The target is a YdhG-like domain-containing protein from Syntrophomonas.

Target sequence: MVVNRLQNSLEELKSILEQYPEKDGEEYLRFCDNQILRINPEIKIRWARIYGSRWAHLLGNFDDIALKPLRIKLNNNYGILIDNSNSLPPADLQQLIAILKECFEDGPLSGTRDS

Starting minibinder: SEEEGESEEERRARLARELAAIAIERFPEVLRAPGMTEADAKAWLESTVRYAMNAPPERRLEVLEEQLLGDVDDPVKREEIRRIAEELLRLIEQ

A model of the two together, with the target as the first chain:
């Protein structure tokens, strides 16, 4: 298995995530989580809503929760935590993060924070 | 239809809100965090409880503790948060 095949899968992932018609908060997060796990079932991602200095976990990994997960802010309202970042190829991880940041640049940004 | 009443997700969200309110009453310092309004802190705690409710039963305390302890450094506040996690676990499992 070569790194280029995984990169092709990540490019397809980006297209799939960008084409999702309704990027509604948690439903979109669940869609993203499912698509990522299809490509890499070993990745341990948690999805979170950001409330200032605190992150509220919404869905994702429950196994082998890391004490110091890699925390990545996707936009002002959402972020991810990766519990097994050290066991993932760094280039693929960086590409995944870049894809998610791009998808969430204009994605599901509104919601509970306005209330 | 879900419009006529509460969906299962809405019911879990309402229960998480009720349990978070209990925790806030007992441990009001949970609302005090840098960069957070009181409304944000309540929403954060509600989401924390709901996430734990969706976790496998054997992982709930670990999930609650990890989420609630987060980046808090104050030893006194960390101990209070652990008490909140244990109380929330009891309430979730009753």
């Amino acid at each position: 298995m070569v790194v280029n095949r995984l990169q092709n899968s990540l490019e397809e992932l980006k297209s799939i995530l960008e084409q999702y018609p309704e990027k509604d908060g948690e439903e979109y997060l669940r869609f993203c989580d499912n698509q990522i796990l299809r490509i890499n079932p070993e990745i341990k991602i948690r999805w979170a809503r950001i409330y200032g200095s605190r992150w509220a976990h919404l869905l994702g990994n429950f196994d082998d929760i890391a004490l110091k997960p890699l925390r990545i802010k996707l936009n002002n309202n959402y972020g991810i935590l990766i519990d097994n970042s050290n066991s993932l190829p760094p280039a693929d991880l960086q590409q995944l993060i870049a894809i998610l940041k791009e998808c969430f640049e204009d994605g599901p940004l509104s919601g509970t924070r306005d209330s | 239809s879900e419009e006529e009443g509460e969906s299962e997700e809405e019911r879990r969200a309402r229960l998480a809100r009720e349990l978070a309110a209990i925790a806030i009453e007992r441990f009001p310092e949970v609302l005090r965090a840098p960069g957070m309004t009181e409304a944000d802190a309540k929403a954060w705690l509600e989401s924390t409880v709901r996430y734990a409710m969706n976790a496998p039963p054997e992982r709930r305390l670990e999930v609650l503790e990890e989420q609630l302890l987060g980046d808090v450094d104050d030893p006194v506040k960390r101990e209070e948060i652990r008490r909140i996690a244990e109380e929330l676990l009891r309430l979730i499992e009753q």

Every structure and outcome here is computed, with designs judged on a predicted interface and never in an experiment.

## Round 1

We begin with W44M, S47V and Y51W, which together leave the prediction about level. Met44 keeps tryptophan's contacts with target Tyr51 and Arg54 but loses Ala56 and a hydrogen bond to Trp55's backbone. Val47 settles against target Ala56 and Leu58, while Trp51 trades a hydrogen bond for broader contact. Gains and losses may cancel. The starting design remains our template, the best so far.

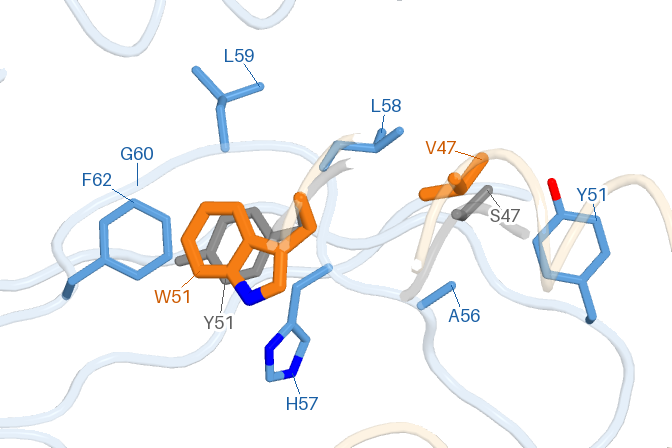
Y51W and S47V near target Ala56, His57, Leu58 and Phe62, with old side chains gray, new ones orange and target residues blue. Throughout, dashed lines are the polar contacts of just the one model drawn; the text goes by what most predictions agree on, which may be fewer bonds.

## Round 2

With D40T and A55N, the design comes out behind in the prediction. In the template, Asp40 rests on target Tyr51 and Ala55 on target Phe62. Polar asparagine may suit that phenyl ring poorly, but the variant cannot be placed reliably, so this is conjecture.

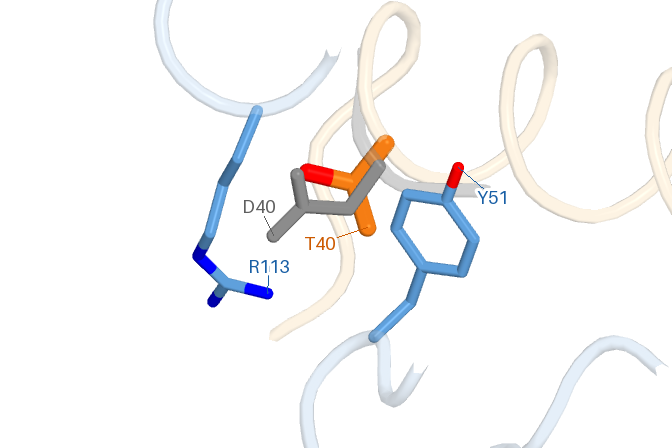
D40T, laid onto the template's pose, near target Tyr51 and Arg113.

## Round 3

M36Q, D40R and Y51L make a far poorer predicted binder. Binder Met36 and Asp40 both lay against target Tyr51, and the binder's own Tyr51 covered target His57, Leu58, Leu59 and Phe62. Disturbing both patches may be too much, though no dependable pose emerges to show it.

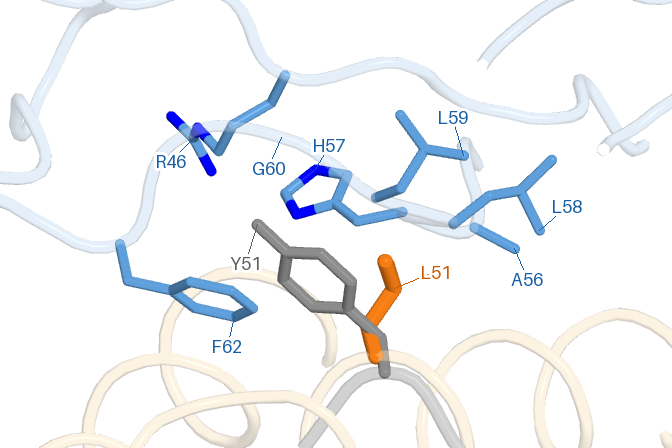
Y51L, laid onto the template's pose, near target His57, Leu58 and Phe62.

## Round 4

Next come P56W, E66Q and D71N, and the design underperforms in silico. Binder Pro56 touched target Phe62, and binder Glu66 formed a salt bridge with target Arg46, which neutral glutamine cannot do. With the new pose uncertain, we cannot assign the loss to one change.

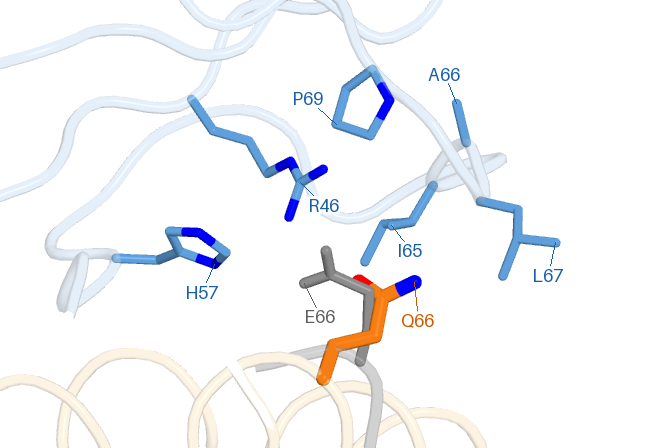
E66Q near target Arg46, His57 and Ile65.

## Round 5

W44F with T48I comes out ahead in the prediction. Phe44, in the binder's second helix, still meets target Tyr51, Arg54 and Ala56, though it cannot donate tryptophan's hydrogen bond. A turn along, Ile48 reaches target Ala56, where threonine had no lasting contact. Better nonpolar coverage of this strand plausibly outweighs the lost hydrogen bonds, including some from binder Gln67. Both changes enter the template.

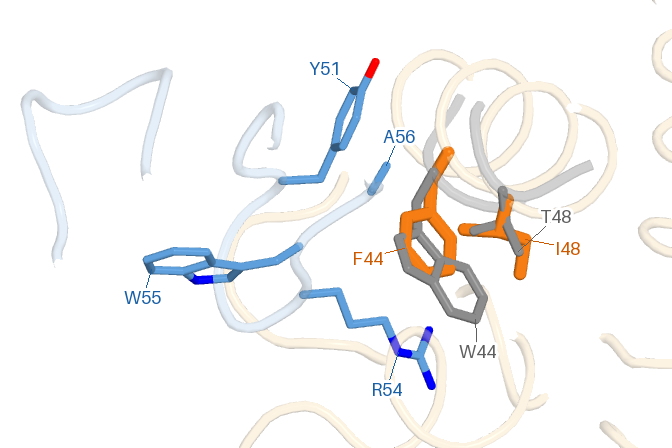
W44F and T48I against target Tyr51, Arg54, Trp55 and Ala56.

## Round 6

The combination P28F, Y51V and L69K is predicted to bind more weakly. Binder positions 28 and 69 stay off the target. Val51 keeps target His57 and Phe62 but gives up Leu58, Leu59 and tyrosine's hydrogen bond to the Asn61 backbone. Binder Ala55 and Pro56 also leave Phe62, perhaps leaving that ring poorly covered.

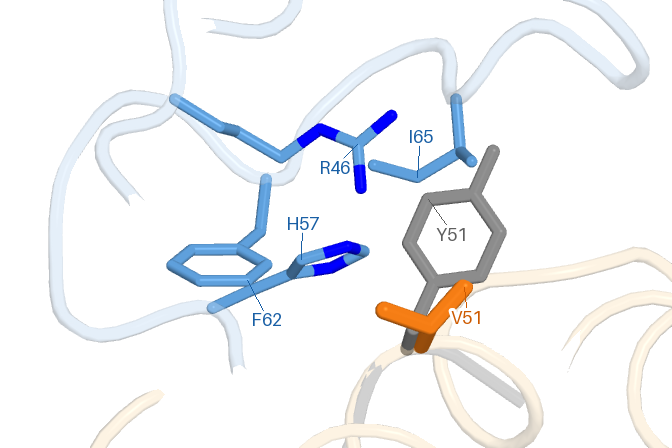
Y51V near target His57 and Phe62, with the old binder laid onto the new pose.

## Round 7

Pairing A33S with Y51V is inferior by the score. Ser33 only grazes target Arg54, where alanine sat snugly, and Val51 touches just target Phe62 and Ile65. The binder shifts, taking its Ala43 and Phe44 off target Tyr51 and its Ile48 off Ala56. New contacts elsewhere apparently fail to compensate.

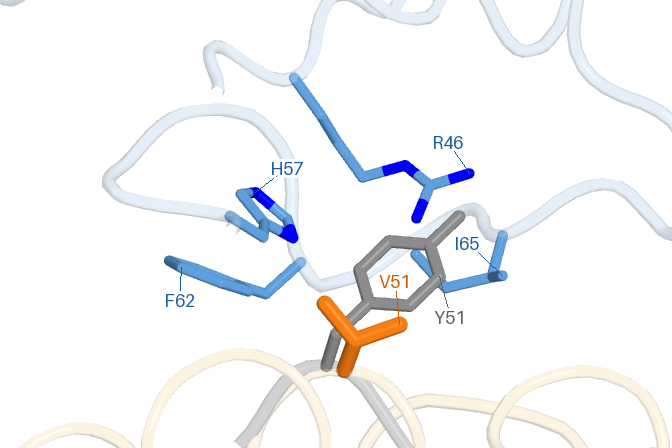
Y51V near target Phe62 and Ile65, with the old binder laid onto the new pose.

## Round 8

M36L and Q67T fall far behind in the prediction. Leu36 keeps target Tyr51 but loses Arg54. Thr67, in the third helix, still touches target His57 but lacks glutamine's hydrogen bond to its backbone. Both replacements are shorter, so reach may matter. Binder Phe44 also loses target Tyr51, and Ile48 loses Ala56.

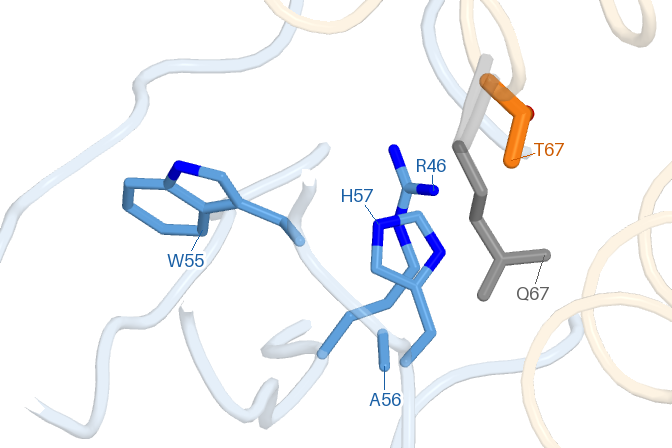
Q67T near target Trp55, Ala56 and His57.

## Round 9

After V30P, A39E and D40Q, we have a poorer predicted binder. Binder Val30 made a backbone hydrogen bond to target Arg54, which is lost with proline, possibly because its ring constrains the chain. Gln40 keeps aspartate's contact with target Tyr51, and Glu39 finds no steady partner.

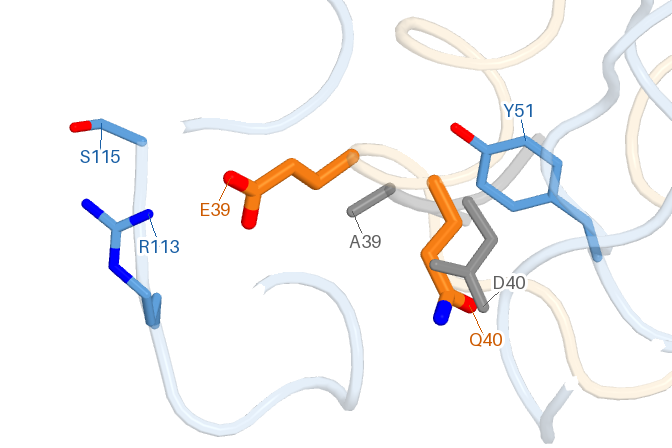
D40Q and A39E near target Tyr51, Arg113 and Ser115.

## Round 10

The design carrying M36L, A43L and I81Y underperforms in silico. Leu36 again loses target Arg54, and Leu43 makes less contact with target Tyr51 than alanine did, suggesting that a small residue fits better. Tyr81 newly touches and hydrogen-bonds to target Arg54, apparently without making up the difference.

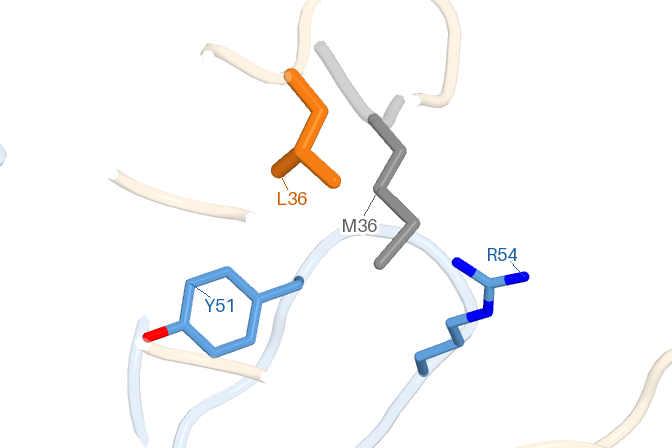
M36L beside target Tyr51 and Arg54.

## Round 11

A55S plus D71K is predicted to bind much more weakly. Serine puts a hydroxyl where binder Ala55 met target Phe62, and lysine reverses a charge that only skimmed target Ser53. Polarity beside the ring may be costly, but no trustworthy pose is available to check.

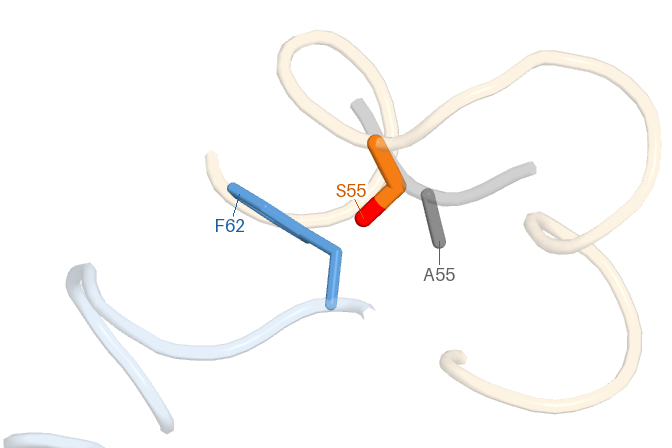
A55S beside target Phe62.

## Round 12

With A39Q and L68Y, the result is inferior by the score. Binder position 39 stays clear of the target. Leu68, in the third helix, offered a backbone hydrogen bond to target Arg54, whereas Tyr68 hardly reaches it. The bulkier side chain may displace that backbone.

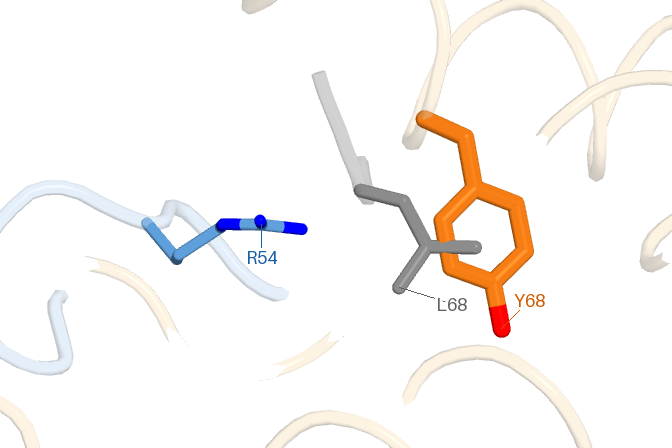
L68Y beside target Arg54.

## Round 13

E62Y and D71N make no real difference to the prediction. Binder Glu62 only brushed target Ile65; tyrosine lies against Ile65 and Leu67 and hydrogen-bonds to the Ala66 backbone. Asn71 stays marginal to target Ser53. The contacts do not explain the absence of a gain, and the template stands.

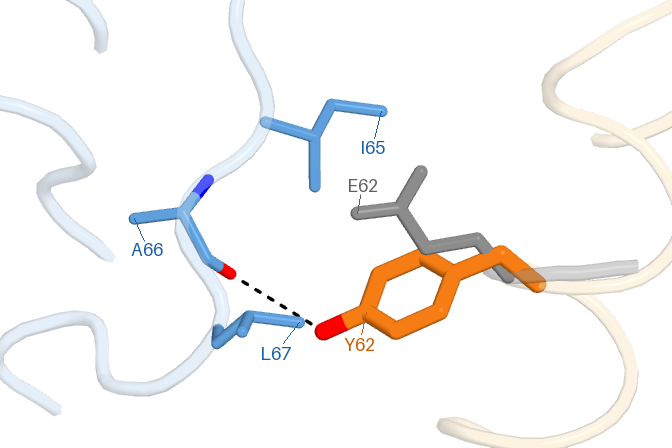
E62Y near target Ile65, Ala66 and Leu67.

## Round 14

M36I, A39V and F44E underperform heavily in silico, and the binder's placement becomes uncertain. Binder Met36 and Phe44 both lay against target Tyr51 and Arg54. Glutamate might seem a natural partner for arginine, but it removes an aromatic ring and could bury a charge, a plausible contributor to the loss.

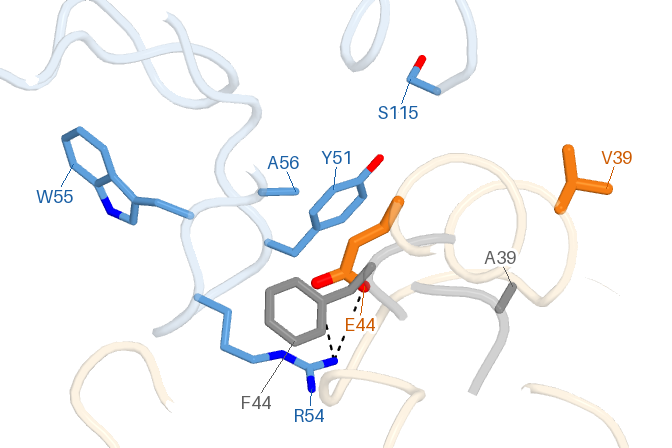
F44E and A39V near target Tyr51, Arg54 and Ala56.

## Round 15

I24L, A55F and K77S give a far better predicted binder. Of these binder positions, only 55 touches the target, now offering Phe62 an aromatic ring in place of a methyl group. Binder Glu62 and Val63 join it there, and binder Arg59 forms a salt bridge with target Asp63. Meanwhile, the binder's Tyr51 lets go of target Phe62 and Asn61. Enclosing Phe62 is the likely benefit, although Phe55 is not tested alone. All three changes join the template.

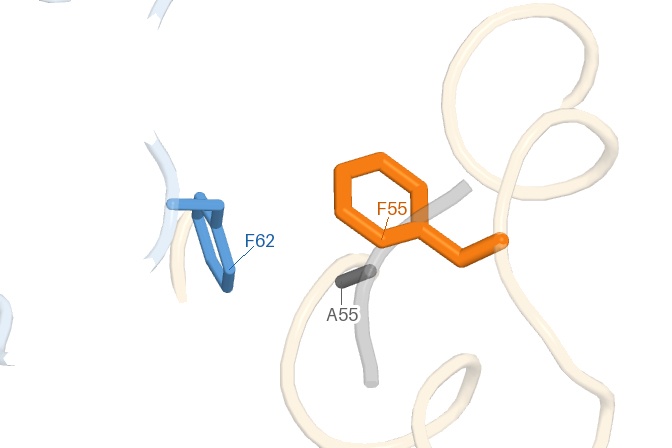
A55F beside target Phe62.

## Round 16

V30E, P34S and A43W leave the design far behind in the prediction. Glu30 loses valine's faint contact with target Arg54. Ser34 hydrogen-bonds to that arginine but surrenders proline's contact and backbone pairing with target Ser53. Trp43 still touches target Tyr51, yet binder Glu62 and Val63 leave target Phe62, suggesting that the disturbance spreads across the interface.

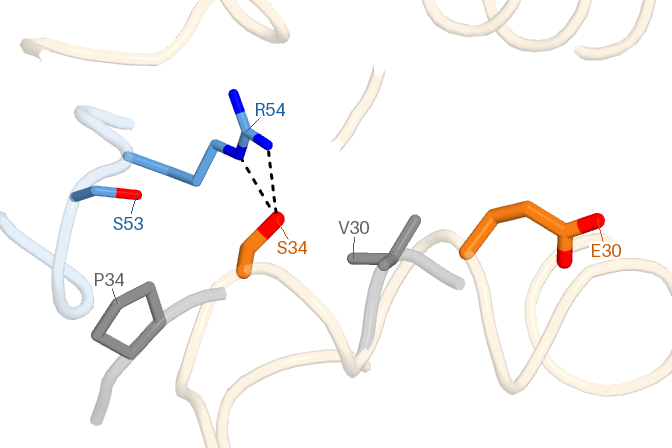
P34S and V30E near target Ser53 and Arg54, with the old binder laid onto the new pose.

## Round 17

P28F, Y51V and L69K return on the current template, and the design is predicted to bind more tightly. Val51 exchanges tyrosine's contacts with target His57, Leu58 and Leu59 for Phe62. Phe28 stays off the target, and Lys69 only skims it. Binder Phe44 gains target Trp55, and binder Arg50 pairs with target Glu26.

Why the reversal from round 6? Perhaps, with Phe55 now covering target Phe62, the binder no longer needs its tyrosine, which had already left that ring. We carry all three changes forward.

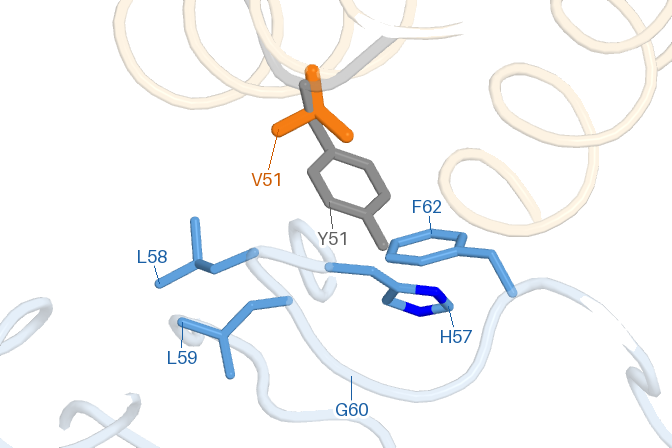
Y51V near target His57, Leu58, Leu59 and Phe62.

## Round 18

F44E with R59Q is greatly inferior by the score. Binder Phe44 spanned target Tyr51, Arg54, Trp55 and Ala56, while binder Arg59 bonded to target Asp63 and the Phe62 backbone. Losing both the ring and the salt bridge could unseat the binder, though the pose is too uncertain to confirm this.

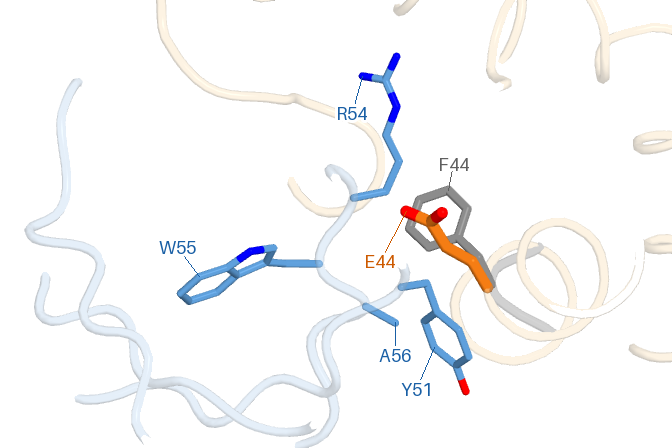
F44E, laid onto the template's pose, near target Tyr51, Arg54, Trp55 and Ala56.

## Round 19

L31W, L68W and G70W produce a much poorer predicted binder. Trp31 preserves leucine's backbone hydrogen bond to target Arg54, but Trp68 loses its equivalent, and Trp70 loses glycine's to target Arg71. The pose shifts, pulling binder Phe44 off target Tyr51 and Ile48 off Ala56. The added bulk probably does not fit.

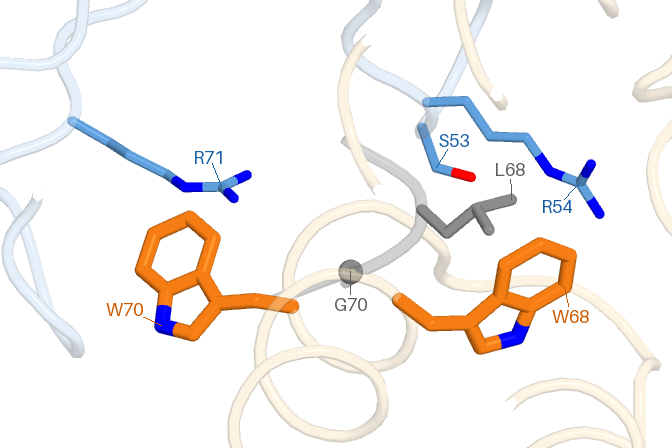
G70W and L68W near target Ser53, Arg54 and Arg71.

## The best design

The round 17 design is best overall, far ahead of the start in the prediction and with a confidently modelled interface. It carries I24L, P28F, W44F, T48I, Y51V, A55F, L69K and K77S.

Final sequence: SEEEGESEEERRARLARELAAIALERFFEVLRAPGMTEADAKAFLESIVRVAMNFPPERRLEVLEEQLKGDVDDPVSREEIRRIAEELLRLIEQ

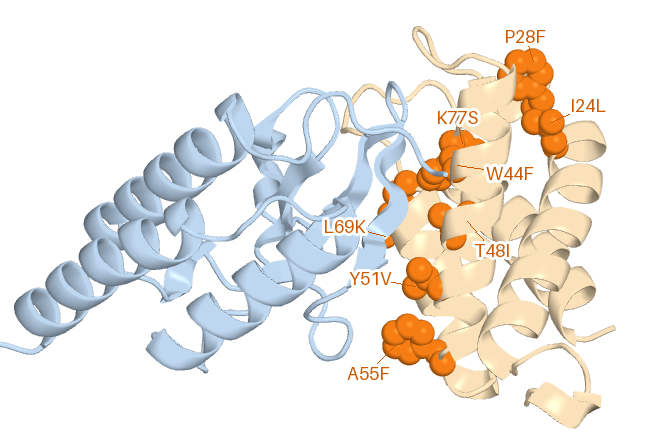
The final complex, with the target pale blue, the binder pale orange and side chains that differ from the start as orange spheres.

## What this target wants

The predictions favor nonpolar coverage of two patches, although changes always came in groups, so individual preferences are inferred. Around target Tyr51, Arg54, Trp55 and Ala56, they favor the binder's long, flexible Met36, small Ala43, aromatic Phe44 and hydrophobic Ile48. Around target Phe62, they favor binder Phe55, supported by Val63. Valine at binder position 51 belongs to a winning design only once Phe55 is present.

Polar contacts frame these patches. Binder Gln67 reaches the backbone of target His57, and binder Arg50 and Arg59 pair with target Glu26 and Asp63. Target Arg54 engages binder Asp74 and the backbones of Leu31 and Leu68.

The predictions argue against glutamate at binder position 44, polar residues at 55, shorter side chains at 36 and 67, and added bulk at 43, 68 and 70.